# Minibinder design against a MarR family regulator

An arginine on a target loop marked this site, lying between a strand and a helix that offered both nonpolar and acidic side chains. The target was a MarR family transcriptional regulator from Alphaproteobacteria, possibly a single domain of it. All structures and effects on binding were computed, not measured.

Target sequence: MEFELSGHAGLKLWKQALTNIVFKKGPDLTTRQLSVLLIVFLEPKKHTVRGLAASLNVSKPVITRCIDSLSIQGLVKRVRDEEDRRSVLIQRTVKGAVFLTDFAELIEKSYLENQVKLNNI

Starting binder, 93 residues: GAEEIYRALAEGMRRYRAEIERALAEAETPEGKEIFRIFLEELGGLEARLRRARGASERRLRKIGDDLAELIRAFAPMTERIRRKEEEERRRQ

Co-folded model of the target and the binder:
């Protein structure tokens, strides 16, 4: 099995994942919101507004608005750092994990469908 | 009363933590383990809220209970989903 991924094939996978989220009436996230969500879930470290702002090279108010929107939807939440109660961490949620697991499975399904089509001669 | 609700929540959280920790230890994939760590993170937040709510009103304790119940309801379906994915990967080697 070949594991080549061209830029165009990557766009097709991205398109299929996004259109399926829209079809299922999933969360309608901006690019910044989705980026914040992915960083919080995929990078194993404590996440703060300051750290996220640095990671995306945007201002802290921009990140605060992203976190507000994600939090209203239950995809992340703010918690107090028990080791430094003045510090606020951005914590992952089970609902966010469910959303990203669904997203990942849609990407996998699209990739596997491409492999099946390539093998049908 | 409030004290009875507090004690029930504390016991429920203790039992639920043991269930999640067992699931984490048994998980076979990095992805599955990470999901159970997320359950532990959310439970840890609820545990901290309960400690800060010592002596709180029945209404405040019931809110924590509602959030705990929601977390518990998500656990079994997600555990089954993770274990199904692990079976698929074993078949693929």
């Amino acid at each position: 099995m070949e594991f080549e991924l061209s830029g165009h094939a990557g766009l097709k996978l991205w398109k299929q994942a996004l259109t399926n989220i829209v079809f299922k009436k999933g969360p309608d996230l901006t690019t910044r919101q989705l980026s914040v969500l992915l960083i919080v879930f995929l990078e194993p470290k404590k996440h703060t507004v300051r750290g996220l702002a640095a990671s995306l090279n945007v201002s802290k108010p921009v990140i605060t608005r992203c976190i507000d929107s994600l939090s209203i939807q239950g995809l992340v939440k703010r918690v107090r750092d028990e080791e430094d109660r003045r510090s606020v961490l951005i914590q992952r949620t089970v609902k966010g994990a469910v959303f990203l697991t669904d997203f990942a499975e849609l990407i996998e399904k699209s990739y596997l469908e491409n492999q099946v089509k390539l093998n049908n001669i | 009363g409030a004290e009875e609700i507090y004690r029930a929540l504390a016991e429920g959280m203790r039992r639920y933590r043991a269930e999640i920790e067992r699931a984490l230890a048994e998980a076979e994939t990095p992805e599955g383990k990470e999901i159970f760590r997320i359950f532990l993170e959310e439970l840890g937040g609820l545990e901290a809220r309960l400690r800060r709510a010592r002596g709180a009103s029945e209404r405040r304790l019931r809110k924590i209970g509602d959030d705990l119940a929601e977390l518990i309801r998500a656990f079994a379906p997600m555990t089954e989903r993770i274990r199904r994915k692990e079976e698929e990967e074993r078949r693929r080697q």

The binder faced the target with its second and third helices. Each mutant was made from the running best, and all edits refer to binder residues.

## 1. p.Glu34Arg + p.Glu41Tyr

Both helix 2 glutamates formed salt bridges with target Arg92, and Glu41 also made a backbone hydrogen bond with target Gln91. Introducing the pair was predicted to lower binding. Arg34 only grazed target Phe41, while Tyr41 rested against Gln91 without the hydrogen bond. Leaving Arg92 without either acid probably explained the decline.

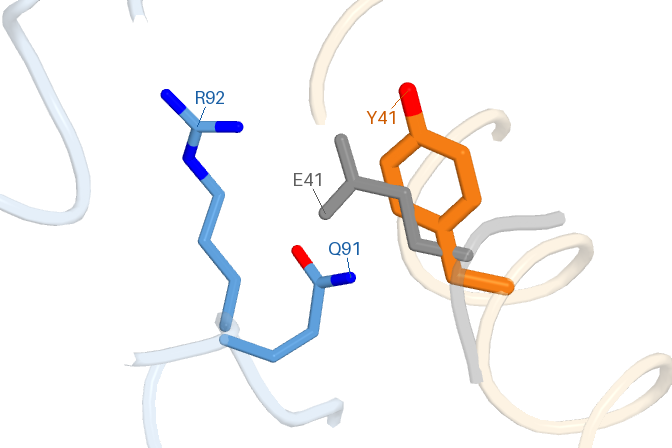
Binder edit p.Glu41Tyr beside target Gln91 and Arg92, with the old side chain gray, the new one orange and target residues blue. Here and below, any dashes link polar atoms that lie close in one sampled model; the text goes by what most predictions agree on, which may be fewer bonds.

## 2. p.Ile35Tyr + p.Ile38Gln

In helix 2, Ile35 brushed target Ala97 and Thr101, while Ile38 nestled among target Phe41, Arg92, Thr93, Val94 and Ala97. Relative to the running best, the mutant was a far poorer predicted binder. It could not be placed reliably on the target. A polar amide may have suited that largely nonpolar patch badly, though the bulky tyrosine could also have interfered.

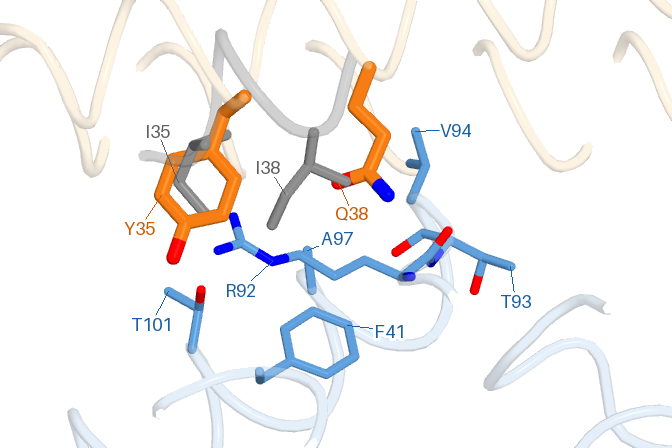
Edits p.Ile35Tyr and p.Ile38Gln near target Phe41, Val94, Ala97 and Thr101.

## 3. p.Lys85Arg

Lys85, in helix 3, paired with target Glu108. The variant's predicted affinity was similar to that of the running best, which stayed unchanged. Arg85 reached target Glu105 instead, apparently trading one salt bridge for a comparable one.

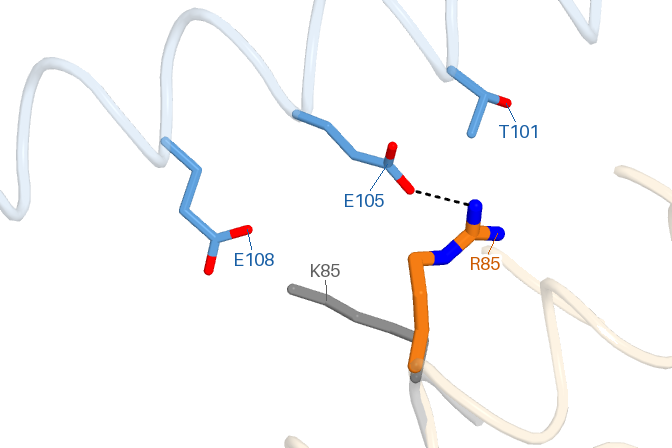
Edit p.Lys85Arg near target Glu105 and Glu108.

## 4. p.Glu34Gln + p.Arg81Gln

Glu34 paired with target Arg92, while Arg81, in helix 3, lay against target Thr101 and bridged to Asp102 and Glu105. The modeled complex suggested much looser binding than for the running best. No dependable binding mode emerged. Neutral amides cannot form salt bridges, so two charged anchors were probably lost together.

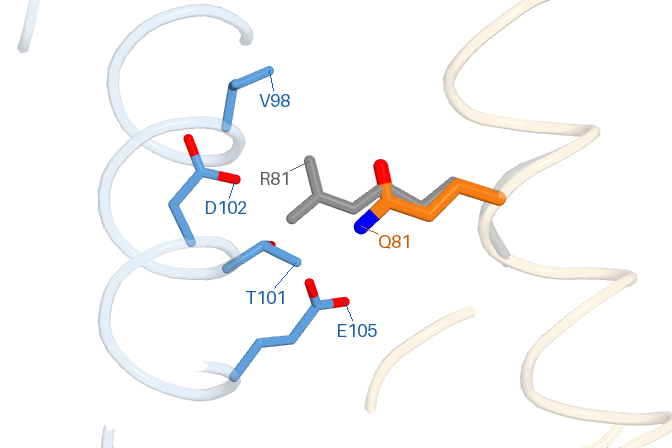
Edit p.Arg81Gln, laid onto the earlier design's pose, near target Thr101, Asp102 and Glu105.

## 5. p.Glu42Trp + p.Lys85Tyr

Glu42, in helix 2, paired with target Lys77, touched Thr93 and hydrogen-bonded to the Val94 backbone; binder Lys85 paired with target Glu108. Introducing both aromatics was predicted to lower binding sharply. The binder's placement became uncertain. Neither ring could replace a charge, and tryptophan may have been too large for its polar niche.

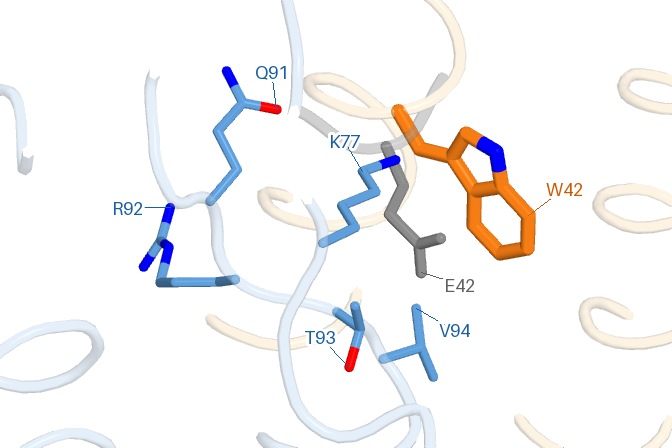
Edit p.Glu42Trp near target Lys77, Thr93 and Val94.

## 6. p.Ala74Phe

Ala74, in helix 3, lightly touched target Val94. Relative to the running best, the mutant was an equivalent predicted binder and was not kept. Phe74 lay across target Val94 and Val98. There seemed to be room for a ring, but the extra contact brought no clear benefit.

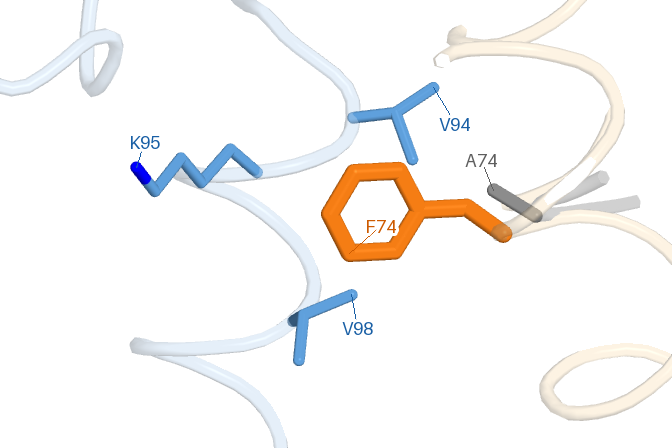
Edit p.Ala74Phe near target Val94, Lys95 and Val98.

## 7. p.Leu71Tyr

Leu71, in helix 3, sat against target Val94. The variant's predicted affinity was lower than that of the running best. Tyr71 made no lasting target contact, suggesting that a long, polar-tipped ring fitted here less well than an aliphatic side chain.

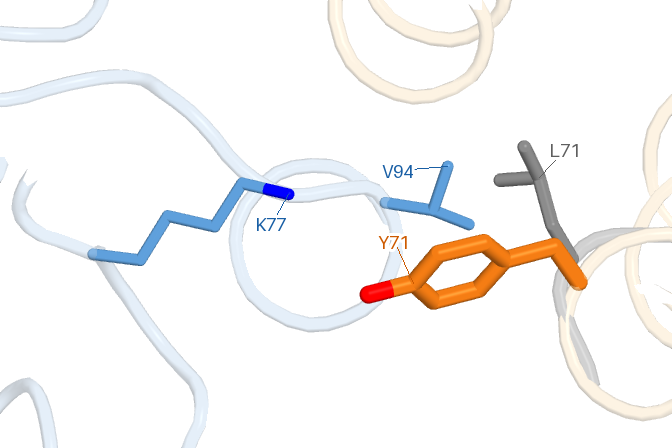
Edit p.Leu71Tyr near target Lys77 and Val94.

## 8. p.Arg81Gln + p.Arg92Leu

Arg81 engaged target Thr101, Asp102 and Glu105, while the binder's own Arg92, late in helix 3, skimmed target Glu108. The modeled complex suggested much looser binding. Gln81 kept only a hydrogen bond to Glu105, and Leu92 had no persistent contact. The lost salt bridges were the likelier cause, although both edits removed positive charge facing an acidic surface.

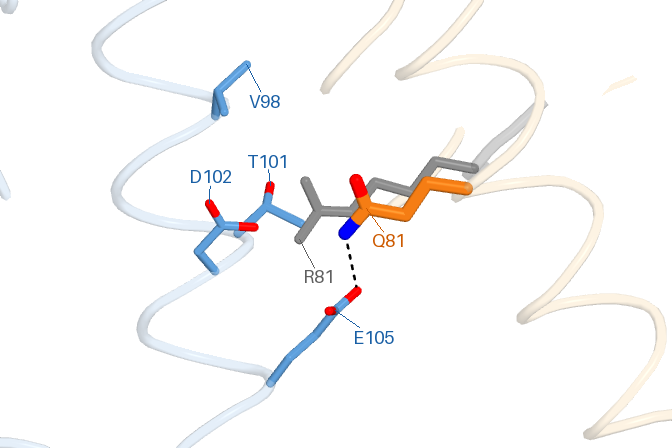
Edit p.Arg81Gln near target Thr101, Asp102 and Glu105.

## 9. p.Gly45Ser

Gly45, in helix 2, had no consistent target contact. Introducing serine was predicted to raise binding, and the mutant became the running best. Ser45 lightly touched target Lys77, Val79 and Gln91, while binder Met78 lost its contact with target Val98. Serine may have filled a small gap against the strands, or steadied the helix by replacing a flexible glycine.

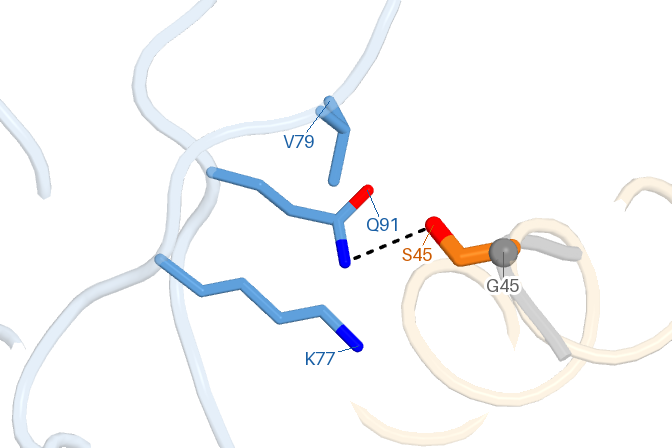
Edit p.Gly45Ser near target Lys77, Val79 and Gln91.

## 10. p.Ala74Tyr

Ala74 still only brushed target Val94. Relative to the running best, this mutant was an equivalent predicted binder and was set aside. Tyr74 covered target Val94, Lys95 and Val98, and binder Met78 regained Val98. As with phenylalanine, the position seemed to tolerate bulk without rewarding it.

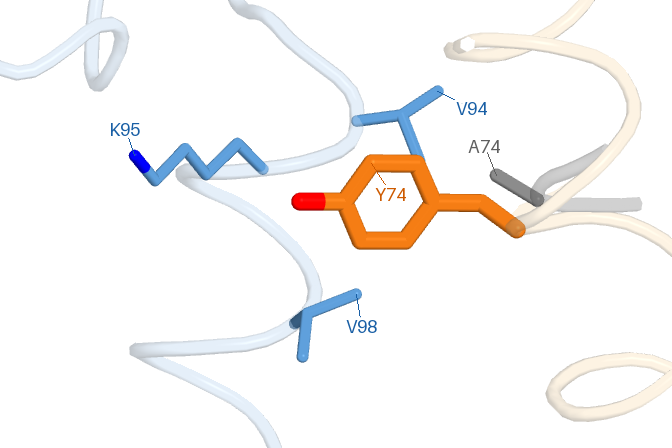
Edit p.Ala74Tyr near target Val94, Lys95 and Val98.

## 11. p.Glu42Trp

Glu42 bridged to target Lys77, touched Thr93 and Val94, and bonded to the Val94 backbone. The variant's predicted affinity was far lower than that of the running best. Trp42 retained only nonpolar contact with Val94, and binder Arg81 slipped off target Thr101. Made alone, this edit suggested that bulk could not replace the carboxylate's polar bonds.

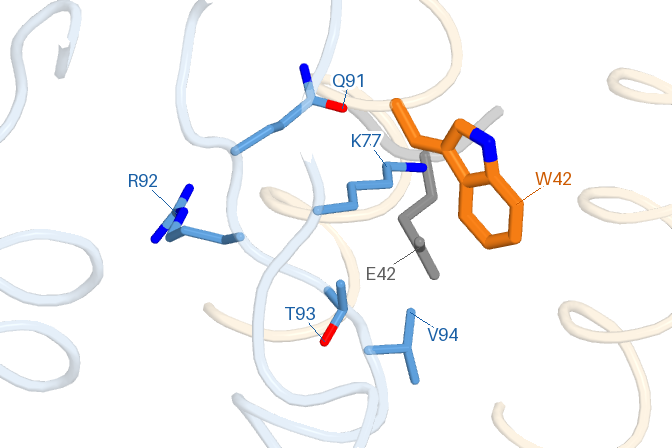
Edit p.Glu42Trp near target Lys77, Thr93 and Val94.

## 12. p.Ile38Glu + p.Arg81Glu

Ile38 sat among target Phe41, Arg92, Thr93 and Val94, while binder Arg81 touched target Thr101 and paired with Asp102 and Glu105. The modeled complex suggested much looser binding. No convincing arrangement was found. Burying a charge at 38 and facing acid with acid at 81 could each have contributed.

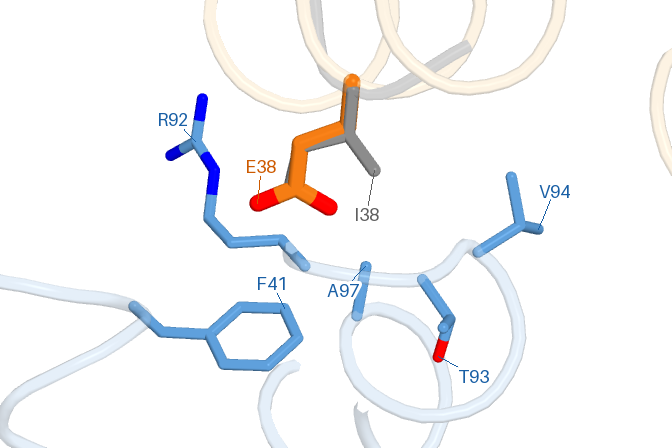
Edit p.Ile38Glu, laid onto the earlier design's pose, near target Phe41, Arg92, Thr93 and Val94.

## 13. p.Glu34Met + p.Arg81Glu

Glu34 paired with target Arg92, and binder Arg81 with target Asp102 and Glu105. Introducing these edits was predicted to lower binding. Met34 grazed target Arg92, Ala97 and Thr101, Glu81 held no regular contact, and binder Lys85 lost target Glu108. The missing salt bridges probably mattered. New contacts, including binder Glu31 with target Thr101, did not clearly explain why the decline was milder than in the other Arg81 mutants.

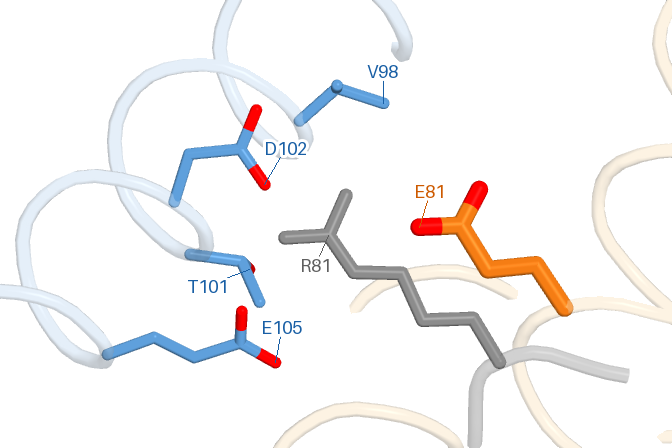
Edit p.Arg81Glu near target Thr101, Asp102 and Glu105.

## 14. p.Glu34Asp + p.Leu71Ile

Glu34 bridged to target Arg92, and Leu71 now only skimmed target Val94. Relative to the running best, the mutant was a better predicted binder, and both edits were carried forward. Asp34 kept the bridge and Ile71 the light touch; binder Met78 regained target Val98, while binder Ile38 lost Val94. Both edits preserved the chemistry, and the contacts did not explain the gain.

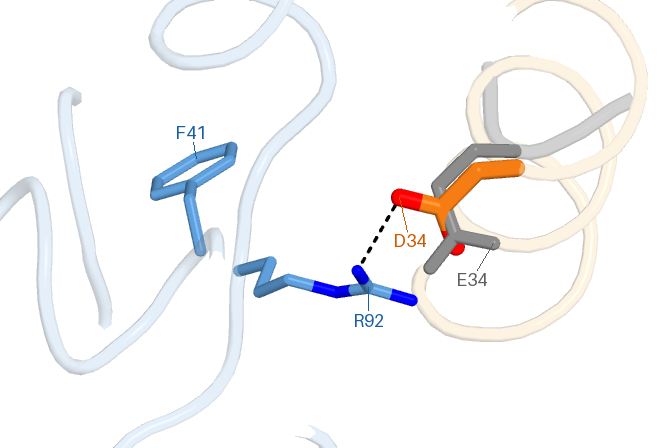
Edit p.Glu34Asp near target Phe41 and Arg92.

## 15. p.Glu42Asp + p.Ala48Ile

Glu42 engaged target Lys77, Thr93 and Val94, while Ala48, further along helix 2, made no stable target contact. The variant's predicted affinity was higher, and it became the running best. Asp42 kept the old contacts and added a backbone hydrogen bond with Lys77, to which binder Ser45 now also bonded. Ile48 leaned on target Glu82 in a loop. The richer polar network, the added packing or both may have helped.

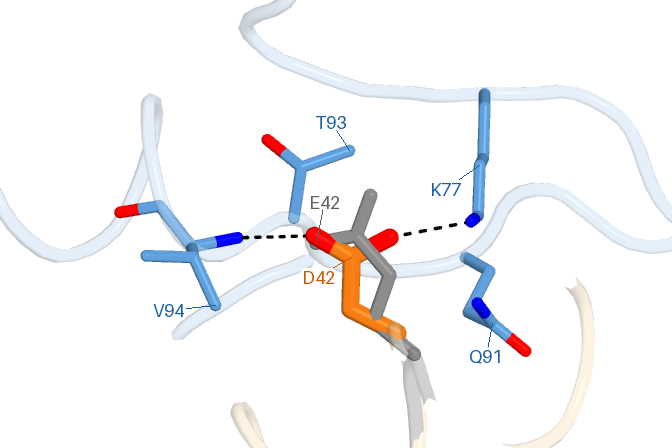
Edit p.Glu42Asp near target Lys77, Thr93 and Val94.

## 16. p.Glu41Gln

Glu41 paired with target Arg92 and lay against Gln91, with a backbone hydrogen bond between them. The modeled complex suggested looser binding than for the running best. Gln41 kept both Gln91 interactions but lost the salt bridge. Because the two side chains were nearly the same shape, this pointed to the charge itself.

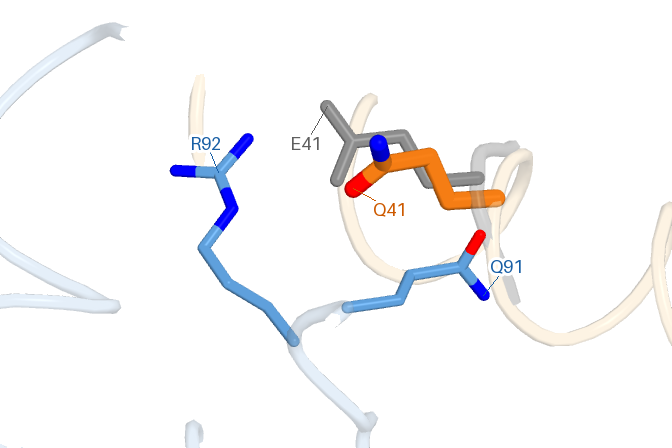
Edit p.Glu41Gln near target Gln91 and Arg92.

## 17. p.Asp42Glu + p.Ser45Gly

Asp42 engaged target Lys77, Thr93 and Val94, and binder Ser45 hydrogen-bonded to target Lys77 and Gln91. Introducing the two starting residues again was predicted to lower binding. Glu42 kept the salt bridge but not the backbone bond with Lys77, Gly45 fell out of contact, and binder Glu41 lost its hydrogen bond with Gln91. With Ile48 still present, the decline suggested that Asp42 and Ser45 mattered as a pair, without separating their roles.

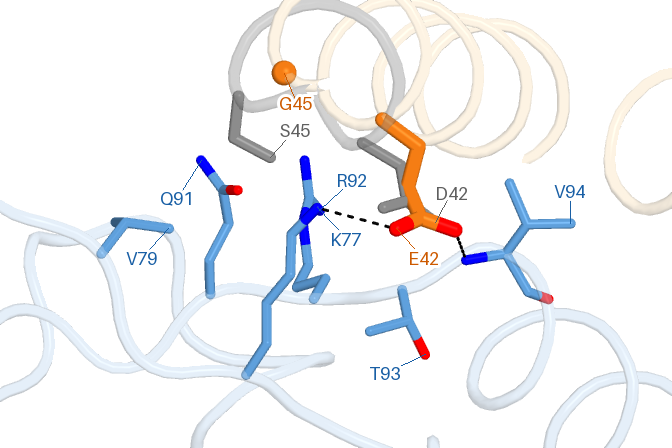
Edits p.Asp42Glu and p.Ser45Gly near target Lys77, Val79, Gln91 and Val94.

## The best design

Mutant 15 was the overall best, carrying p.Glu34Asp + p.Glu42Asp + p.Gly45Ser + p.Ala48Ile + p.Leu71Ile. Its interface was modeled with confidence, and its predicted binding was far better than that of the start.

Final sequence: GAEEIYRALAEGMRRYRAEIERALAEAETPEGKDIFRIFLEDLGSLEIRLRRARGASERRLRKIGDDLAEIIRAFAPMTERIRRKEEEERRRQ

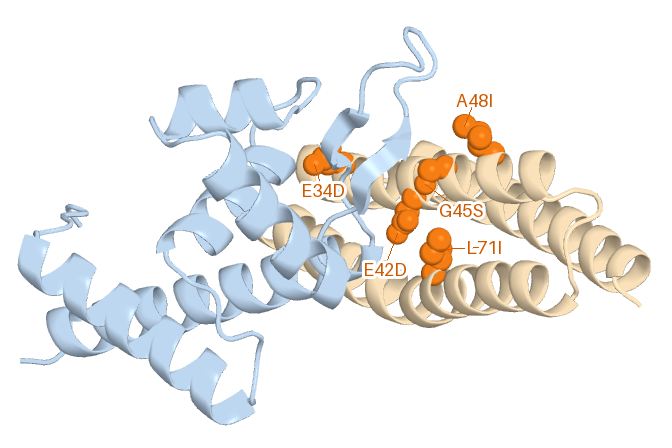
The final complex, with the target pale blue, the binder pale orange and side chains that differ from the start as orange spheres.

## What the target wanted

On binder helix 2, the predictions favored acids at 34 and 41 facing target Arg92, with the clearest evidence at 41. They favored nonpolar Ile38 against the patch around target Phe41, although it was never edited alone. Asp42 and Ser45 supplied short polar side chains for target Lys77, Gln91 and the Val94 backbone, with Ile48 nearby against target Glu82.

On helix 3, they favored an aliphatic residue at 71 beside target Val94, and arginine at 81 facing target Asp102 and Glu105. Lysine and arginine served about equally at 85, and rings at 74 added contact without predicted gain.

The changes to avoid were tryptophan at 42, tyrosine at 71 and loss of the charge at 41. Mutants that put a polar residue at 38, or removed the charge at 34 or the arginine at 81, also fared worse in the predictions, though always alongside a second edit.